# Antibody design against a Hymenobacter DM13 domain-containing protein

An arginine on a helix marked this site on the target, a DM13 domain-containing protein from Hymenobacter. The rest of the site consisted largely of loops bearing a histidine, glutamates and adjacent alanines, beside aromatic strand residues. All structures and outcomes here were predicted by computation, and none was measured.

Target sequence: MPQLLKYLPLLGLLAAGSTACSSHDDAADPQPAAVTDPATLTTLKTGSVVAQGGTSSKGTLLVARNAAGKELVRLNPDFMTEFHTGSVAIYLARSADQIRVQRAANPANVLKVGVITQNGLQDLVYEGSHAGFTHVVLYCEAAQYNFGAAELK

Starting antibody Fv: VH: EVKLVESGGGLVKPGGSLKLSCAASGFTFSLSAFSWVRQTPEKRLEWVVSILSAGGKIYLDSVKGRFTVSRDNARNILYLQMTSLRSEDTAMYFCARLLYIKEKNVLVMDVWGAGTSVTVSS VL: DVLMTQTPLSLPVSLGDQASISCRSSQTLEDEDGGLRVDWFLQKPGQSPKLLIYKDSNRFSGVPDRFSGSGSGTDFTLKISRVEAEDLGVYYCFQSADIPRTFGGGTKLEIK

Here is the predicted structure of the unmutated complex.
């Protein structure tokens, strides 16, 4: 039997062992949350990552609501992006365009959901709603550049 | 000591090809990102391409399709393959390491090589 | 593309003078945290560029405290409080807020 059942939420607490969950700035970054039991999630949207910037970004994700009524982005076990030069921010956005451009046009065009430092299964619980956003965008803040985007369907 | 050494420059006719090398030492090459930057005879600096540690590549539009950046992590060598060279590609070519500064969440070109000269002329 | 305009093109000084070099961008360089994505380099004759200041105002390791950077939005300044002979050369500003990354045209600091 695998030590980690891929679909069990108990193993998600081990994935939260990363201590590099914030970019150092004046505002606190979201902390990694425990992985939520799939049986208690309501799936709202799904998406598949299309790589940008010549990166190896790929995999699948979903937007869901937990039993407490809070929304989250789940990066599925097949999710991968690049981390070797910095952390990656996860945004909800109104398009797949560069996050800097979208934010400059209107701050409401983007919503920062969290910051990740590792691949694979993770839940990013955020305040607010996915309503009006069409994409999840992978953004390297250190490089000021998109690594990929997933259209939400 | 962190060190970058470029080589492979030379005189080439328009339409020709050159492959530049950047030999690196004194740091963990496979975990690092790099840029190629060129300096024209008029002393203007122009960013050409960056390559991330996992292989992501971001090119200046005017060199896309003509230039290819690559890395050999086993030999600690960064390459720039240049094809379809034009007179405007004449420059001193530098490689530079992109250092991640976590406290400010930025990438900076902290170490540069001495450069290798490329002249594209009839 | 983000245009980086440096002034002056040439800055003659006497040793010990204060020097001020200006860089203006065609777009804001402010990132999501309010930081300014501008770096400053010095290229001495016959050498490659060397990093002085990153993210507007942060001195890189080993850079003397007579160098300071400041700016807002689209206007950036490098100051040298007391010019020494080792400070002579060409100064370049550089933006990393957008693709392509772009440099200013350079400011030559030289003796009167």
């Amino acid at each position: 039997m695998p030590q980690l059942l891929k679909y069990l939420p108990l193993l998600g607490l081990l994935a939260a062992g990363s201590t590099a969950c914030s970019s150092h700035d004046d505002a606190a970054d979201p902390q990694p949350a425990a992985v939520t039991d799939p049986a208690t999630l309501t799936t709202l949207k799904t998406g598949s990552v299309v790589a940008q910037g010549g990166t190896s970004s790929k995999g699948t994700l979903l937007v869901a609501r937990n039993a407490a009524g809070k929304e989250l982005v789940r990066l599925n076990p097949d999710f991968m992006t690049e981390f070797h030069t910095g952390s990656v921010a996860i945004y909800l956005a109104r398009s797949a365009d560069q996050i800097r451009v979208q934010r400059a046009a209107n701050p409401a065009n983007v919503l920062k959901v969290g910051v990740i430092t590792q691949n694979g299964l993770q839940d990013l619980v955020y305040e607010g709603s996915h309503a009006g956003f069409t994409h999840v965008v992978l953004y390297c803040e250190a490089a000021q550049y998109n690594f990929g985007a997933a259209e939400l369907k | 000591e962190v060190k970058l050494v470029e080589s492979g420059g030379g005189l080439v006719k328009p339409g020709g090809s050159l492959k530049l090398s950047c030999a690196a030492s004194g740091f963990t090459f496979s975990l690092s990102a790099f840029s190629w930057v060129r300096q024209t005879p008029e002393k203007r600096l122009e960013w050409v391409v960056s390559i991330l540690s996992a292989g992501g590549k971001i090119y200046l539009d005017s060199v896309k399709g003509r230039f290819t950046v690559s890395r050999d992590n086993a030999r600690n060598i960064l390459y720039l393959q240049m094809t379809s060279l034009r007179s405007e590609d004449t420059a001193m070519y530098f490689c530079a390491r992109l250092l991640y500064i976590k406290e400010k969440n930025v990438l900076v070109m902290d170490v540069w090589g001495a450069g290798t000269s490329v002249t594209v002329s009839s | 593309d983000v245009l980086m305009t440096q002034t002056p093109l040439s800055l003659p000084v006497s040793l010990g003078d204060q020097a001020s070099i200006s860089c203006r961008s065609s777009q804001t360089l402010e990132d999501e945290d309010g930081g300014l994505r501008v770096d400053w380099f010095l290229q001495k004759p016959g050498q490659s560029p060397k990093l002085l200041i990153y993210k507007d105002s942060n001195r890189f390791s080993g850079v003397p405290d007579r160098f300071s950077g400041s700016g807002s939005g689209t206007d950036f300044t490098l100051k040298i409080s007391r010019v020494e002979a080792e400070d002579l050369g060409v100064y370049y500003c550089f933006q990393s807020a957008d693709i392509p990354r772009t440099f200013g045209g350079g400011t030559k600091l030289e003796i009167k």

Numbering is sequential along each chain, not by antibody convention. Each step was made on the baseline, the best design so far, and compared with it.

1. The first step was heavy-chain L31->A/A54->M. It helped predicted binding and became the baseline. In CDR-H2, A54 had rested against target E82, whereas methionine also reached target F83 and H84 and made a backbone hydrogen bond to H84. Position 31 in CDR-H1 had no steady contact either way. Methionine's reach was the likelier cause, though neither substitution was tested alone.

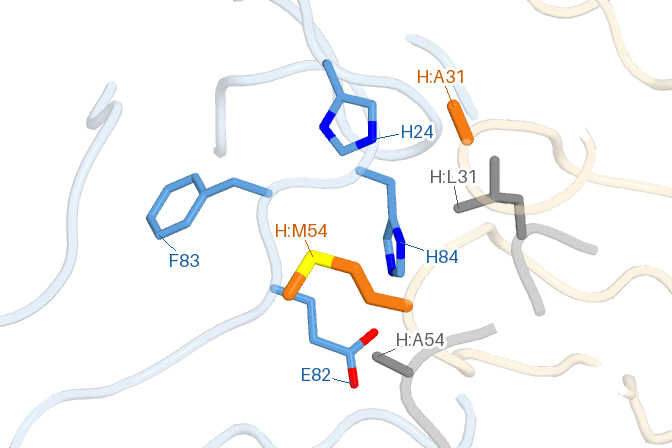
Heavy-chain L31->A/A54->M with target H24, E82, F83 and H84; old side chains are gray, new ones orange and target residues blue. The close-ups each come from a single predicted structure, whose polar contacts are dashed; the discussion ignores those that don't recur across predictions.

2. When heavy-chain S53->H/G55->D was made in CDR-H2, predicted recognition deteriorated, and the baseline stayed. S53 had hydrogen-bonded to target H84 through backbone and side chain, while histidine only lay against it. D55 grazed target G54 and E82. The pose shifted, and light-chain E30 lost its backbone bond to target R100. Either lost bonding or an acid near target E82 could have been responsible.

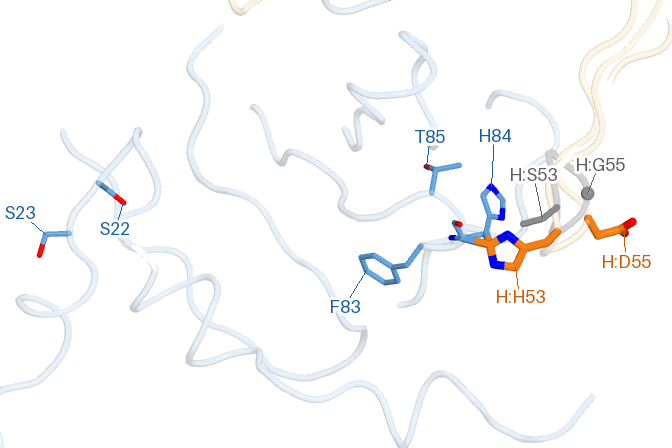
Heavy-chain S53->H/G55->D with target S22, S23, F83, H84 and T85.

3. It was heavy-chain A33->Y that came next: modelled binding worsened, and alanine was retained. This CDR-H1 position went from no steady contact to brushing target H84, while heavy-chain S53 and G56 lost their backbone bonds to target H84 and E82, respectively. The ring may have crowded the neighbouring loop.

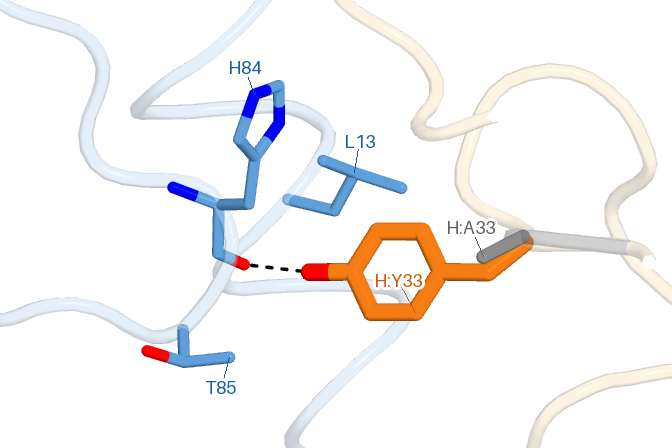
Heavy-chain A33->Y with target L13, H84 and T85, the old binder overlaid on the new pose.

4. The light-chain L29->D variant's predicted affinity sank below the baseline, and it was dropped. In CDR-L1, leucine had only skimmed target R100, and aspartate gained a backbone hydrogen bond to it. However, the pose moved, heavy-chain L52 traded target H84 for A143, and heavy-chain S53 and G56 lost their backbone bonds. These losses apparently outweighed the local gain.

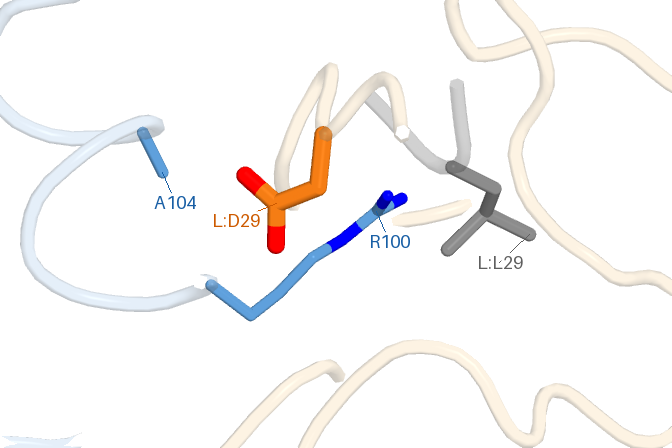
Light-chain L29->D with target R100 and A104, the old binder overlaid on the new pose.

5. The next substitution was heavy-chain V106->A in CDR-H3. It hurt predicted binding badly and was discarded. Both residues made only marginal contact with target A142, so local contacts did not explain the drop. Heavy-chain S53 lost its hydrogen bonds to target H84, suggesting that valine supported the interface indirectly.

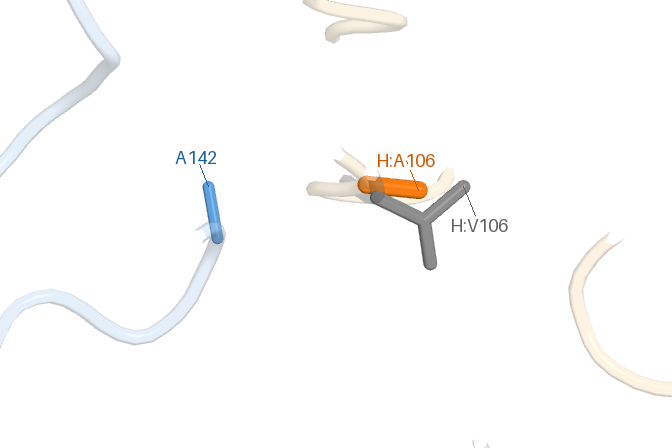
Heavy-chain V106->A with target A142.

6. Once heavy-chain Y100->L was made in CDR-H3, computed recognition declined, so tyrosine stayed. Its ring had packed against target T19, T85 and A142, whereas leucine scarcely reached T85 and A142. The pose shifted, and target H84 lost its packing with heavy-chain L52 and its bond to the heavy-chain S53 backbone. Leucine probably lacked the breadth for this surface.

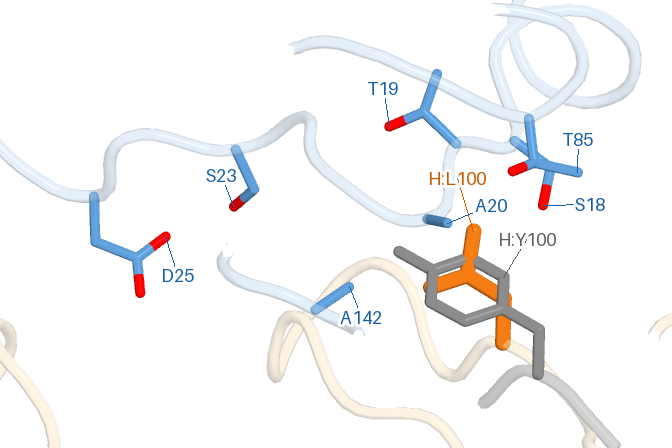
Heavy-chain Y100->L with target S18, T19, A20, S23, D25, T85 and A142.

7. It was heavy-chain L107->A/light-chain L29->N that followed: predicted binding worsened greatly, and neither was kept. L107 in CDR-H3 had sat against target A143, and L29 had brushed target R100. The variant could not be placed reliably on the target. Lost hydrophobic packing was a plausible cause, but the substitutions were not separated.

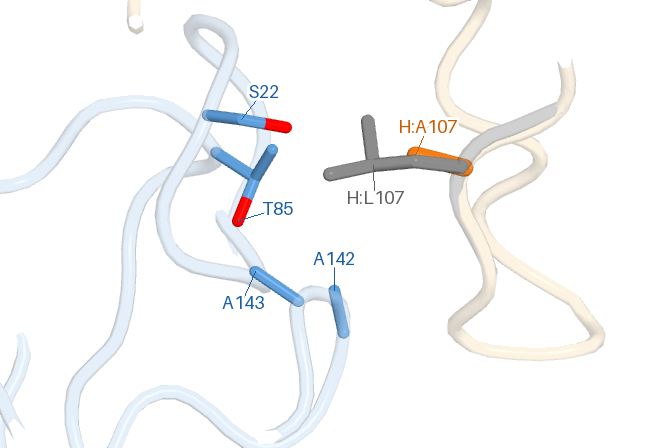
Heavy-chain L107->A with target S22, T85, A142 and A143, the variant overlaid on the earlier pose.

8. The heavy-chain G56->T/light-chain L29->P variant's expected affinity fell below the baseline, which stood. In CDR-H2, threonine replaced glycine's backbone bond to target E82 with a side-chain bond and packed against target G53, T55 and Y145. Proline still grazed target R100, but that arginine lost its bond to light-chain E30 and its packing with light-chain A97. Either substitution might have restricted its loop's shape.

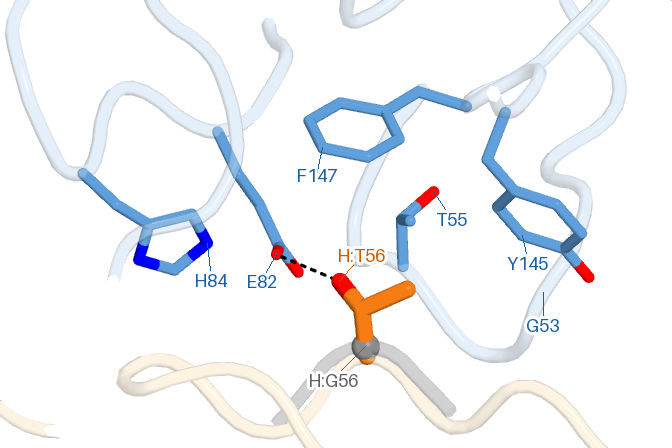
Heavy-chain G56->T with target G53, T55, E82, H84, Y145 and F147, the old binder overlaid on the new pose.

9. This step concerned light-chain R101->Y in CDR-L3. It helped modelled binding and was carried forward. Tyrosine preserved arginine's hydrogen bond to the backbone of target A143, while light-chain A97 lost its packing against target R100. The contacts did not explain the gain, though a neutral donor may cost less to bury beside an alanine.

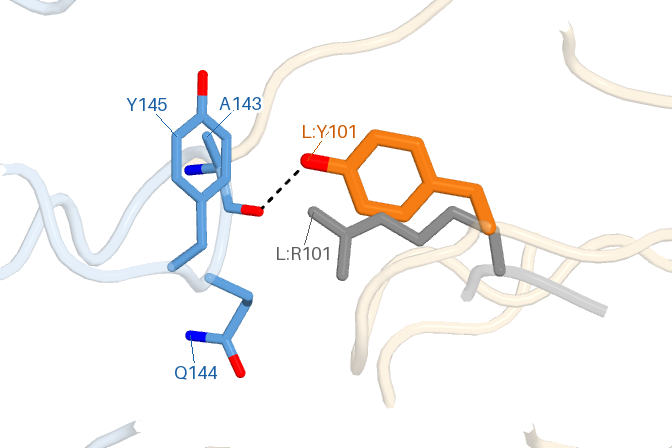
Light-chain R101->Y with target A143, Q144 and Y145.

10. When light-chain D56->G/D98->Y was made, predicted recognition improved, giving a new baseline. In CDR-L3, D98 had lain against target R100, and tyrosine covered target V101 too. Position 56 in CDR-L2 had no steady contact before or after. As the pose shifted, light-chain D31 formed a salt bridge with target R100, and light-chain E32 and D33 escaped the like charge of target E141. Against that, light-chain R37 neared target R100, and light-chain E32 lost its bond to target Q144. Broader packing and better-placed acids probably helped, but neither substitution could be credited alone.

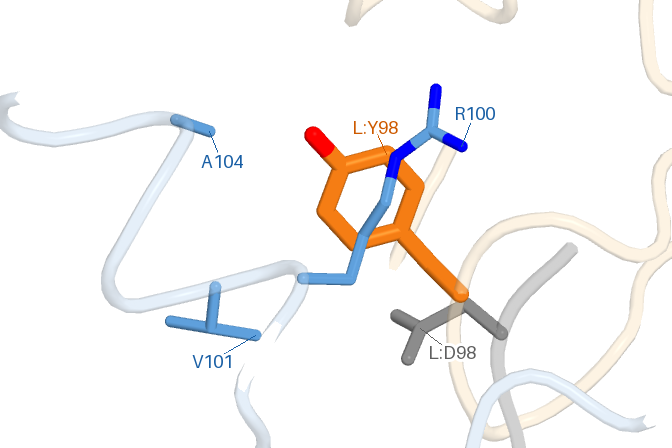
Light-chain D98->Y with target R100, V101 and A104.

11. It was heavy-chain L107->K that was examined here: computed binding worsened sharply, and leucine remained. Leucine had covered target A142 and A143, while the lysine variant gave no trustworthy pose. Alanine methyl groups cannot compensate a buried charge, which likely made lysine a poor fit.

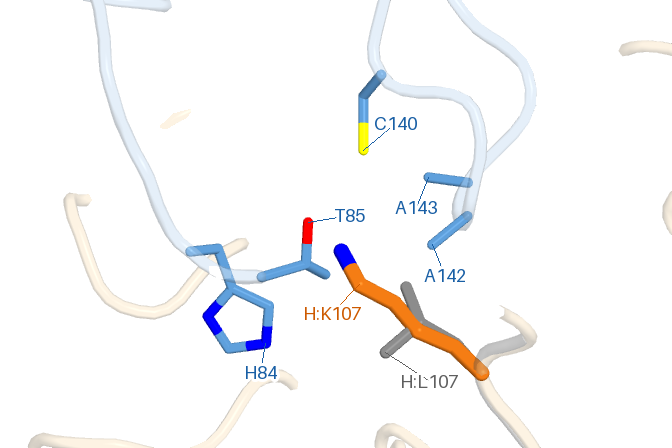
Heavy-chain L107->K with target H84, T85, C140, A142 and A143, the variant overlaid on the earlier pose.

12. The heavy-chain L107->K/light-chain Y98->S variant's predicted affinity sank far below the baseline, and it was set aside. It removed both the leucine on target A142 and A143 and the ring on target R100 and V101, and no dependable pose emerged. Lysine alone had already done similar damage, so serine's effect remained unknown.

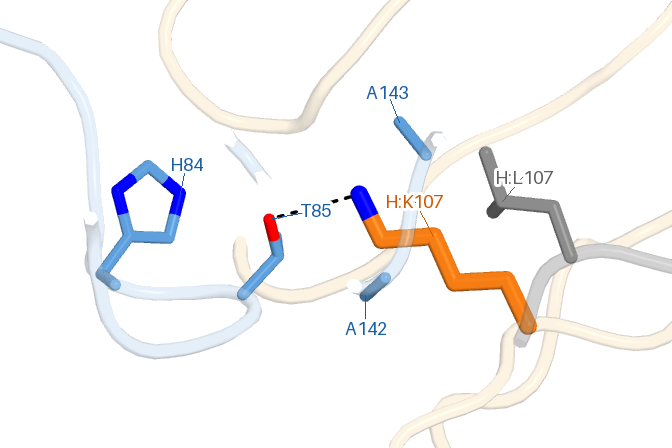
Heavy-chain L107->K with target H84, T85, A142 and A143.

13. Next came light-chain A97->E in CDR-L3. It hurt predicted binding and was not adopted. Alanine had lightly touched target R100 and Q144; glutamate packed against both and formed a salt bridge with R100. However, light-chain D31 lost its own bridge, light-chain Y98 exchanged packing on target V101 for a hydrogen bond to R100, and light-chain E32 again approached target E141. The new acid seemingly competed for an arginine that was already paired.

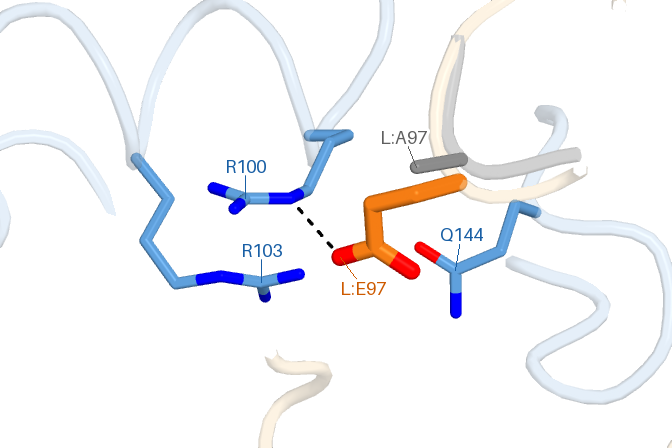
Light-chain A97->E with target R100, R103 and Q144.

14. With light-chain E30->M/R37->A made in CDR-L1, modelled recognition deteriorated severely, and the baseline held. Methionine kept the backbone bond to target R100. R37 had bonded to the backbone of target E141 and A142 and leaned on Q144, whereas alanine made no steady contact. In the shifted pose, light-chain E32 gained packing on target R103, but heavy-chain N105 came off target A142 and light-chain T28 lost its bond to target R100. Removing arginine was the likelier cause, though it was not isolated.

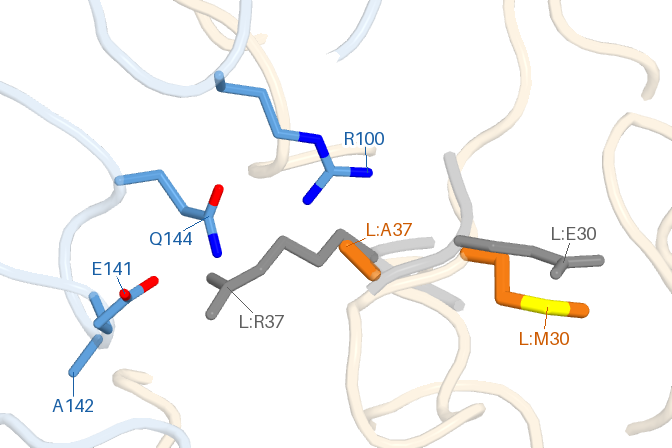
Light-chain E30->M/R37->A with target R100, E141, A142 and Q144.

15. The heavy-chain V106->E/light-chain Y98->K variant's expected affinity fell far below the baseline, and it was rejected. Lysine lost tyrosine's hold on target R100 and V101, perhaps through repulsion by the arginine. Glutamate, like valine, only skimmed target A142. The pose moved, rearranging heavy-chain L52 and M54 packing and breaking the bonds from heavy-chain S53 to target H84. Either substitution could have contributed.

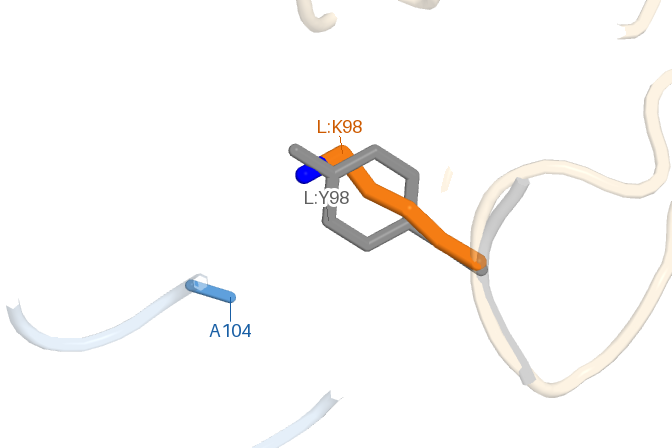
Light-chain Y98->K with target A104, the old binder overlaid on the new pose.

The best design came from step 10 and carried heavy-chain L31->A/A54->M and light-chain D56->G/D98->Y/R101->Y. Its predicted binding was far better than the start's, and its interface was modelled with confidence.

Final design: VH: EVKLVESGGGLVKPGGSLKLSCAASGFTFSASAFSWVRQTPEKRLEWVVSILSMGGKIYLDSVKGRFTVSRDNARNILYLQMTSLRSEDTAMYFCARLLYIKEKNVLVMDVWGAGTSVTVSS VL: DVLMTQTPLSLPVSLGDQASISCRSSQTLEDEDGGLRVDWFLQKPGQSPKLLIYKGSNRFSGVPDRFSGSGSGTDFTLKISRVEAEDLGVYYCFQSAYIPYTFGGGTKLEIK

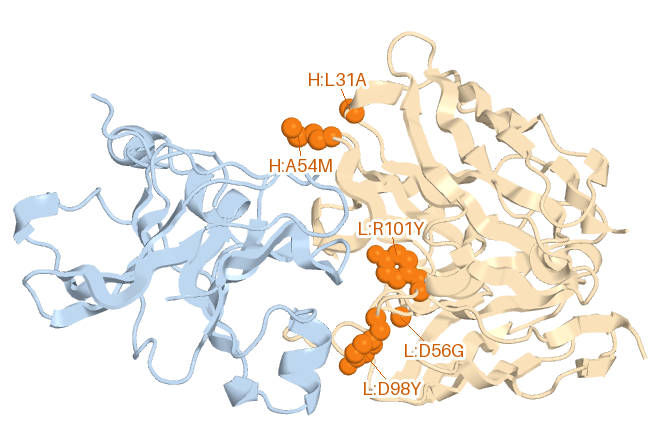
The final complex, with the target pale blue, the binder pale orange and side chains differing from the start as orange spheres.

The predictions favored nonpolar cover for target A142 and A143, supplied by heavy-chain L107 and, on A142, the ring of heavy-chain Y100. They also favored long hydrogen-bond donors, light-chain R37 and Y101, reaching that loop's backbone. In the heavy chain, hydrophobic L52 and I58 met target Y145, small polar S53 bonded to target H84, and the long M54 side chain lay against target E82. At the target helix, the preferred arrangement had aromatic light-chain Y98 on target R100 and V101, with acidic light-chain D31 and E32 paired to target R100 and R103, respectively.

The predictions disfavored lysine at heavy-chain 107, smaller residues at heavy-chain 100 and 106, a bulky ring at heavy-chain 33, extra acids at light-chain 29 or 97, and the pair that removed light-chain R37. New local contacts generally did not pay when they displaced existing bonds to target H84 or R100.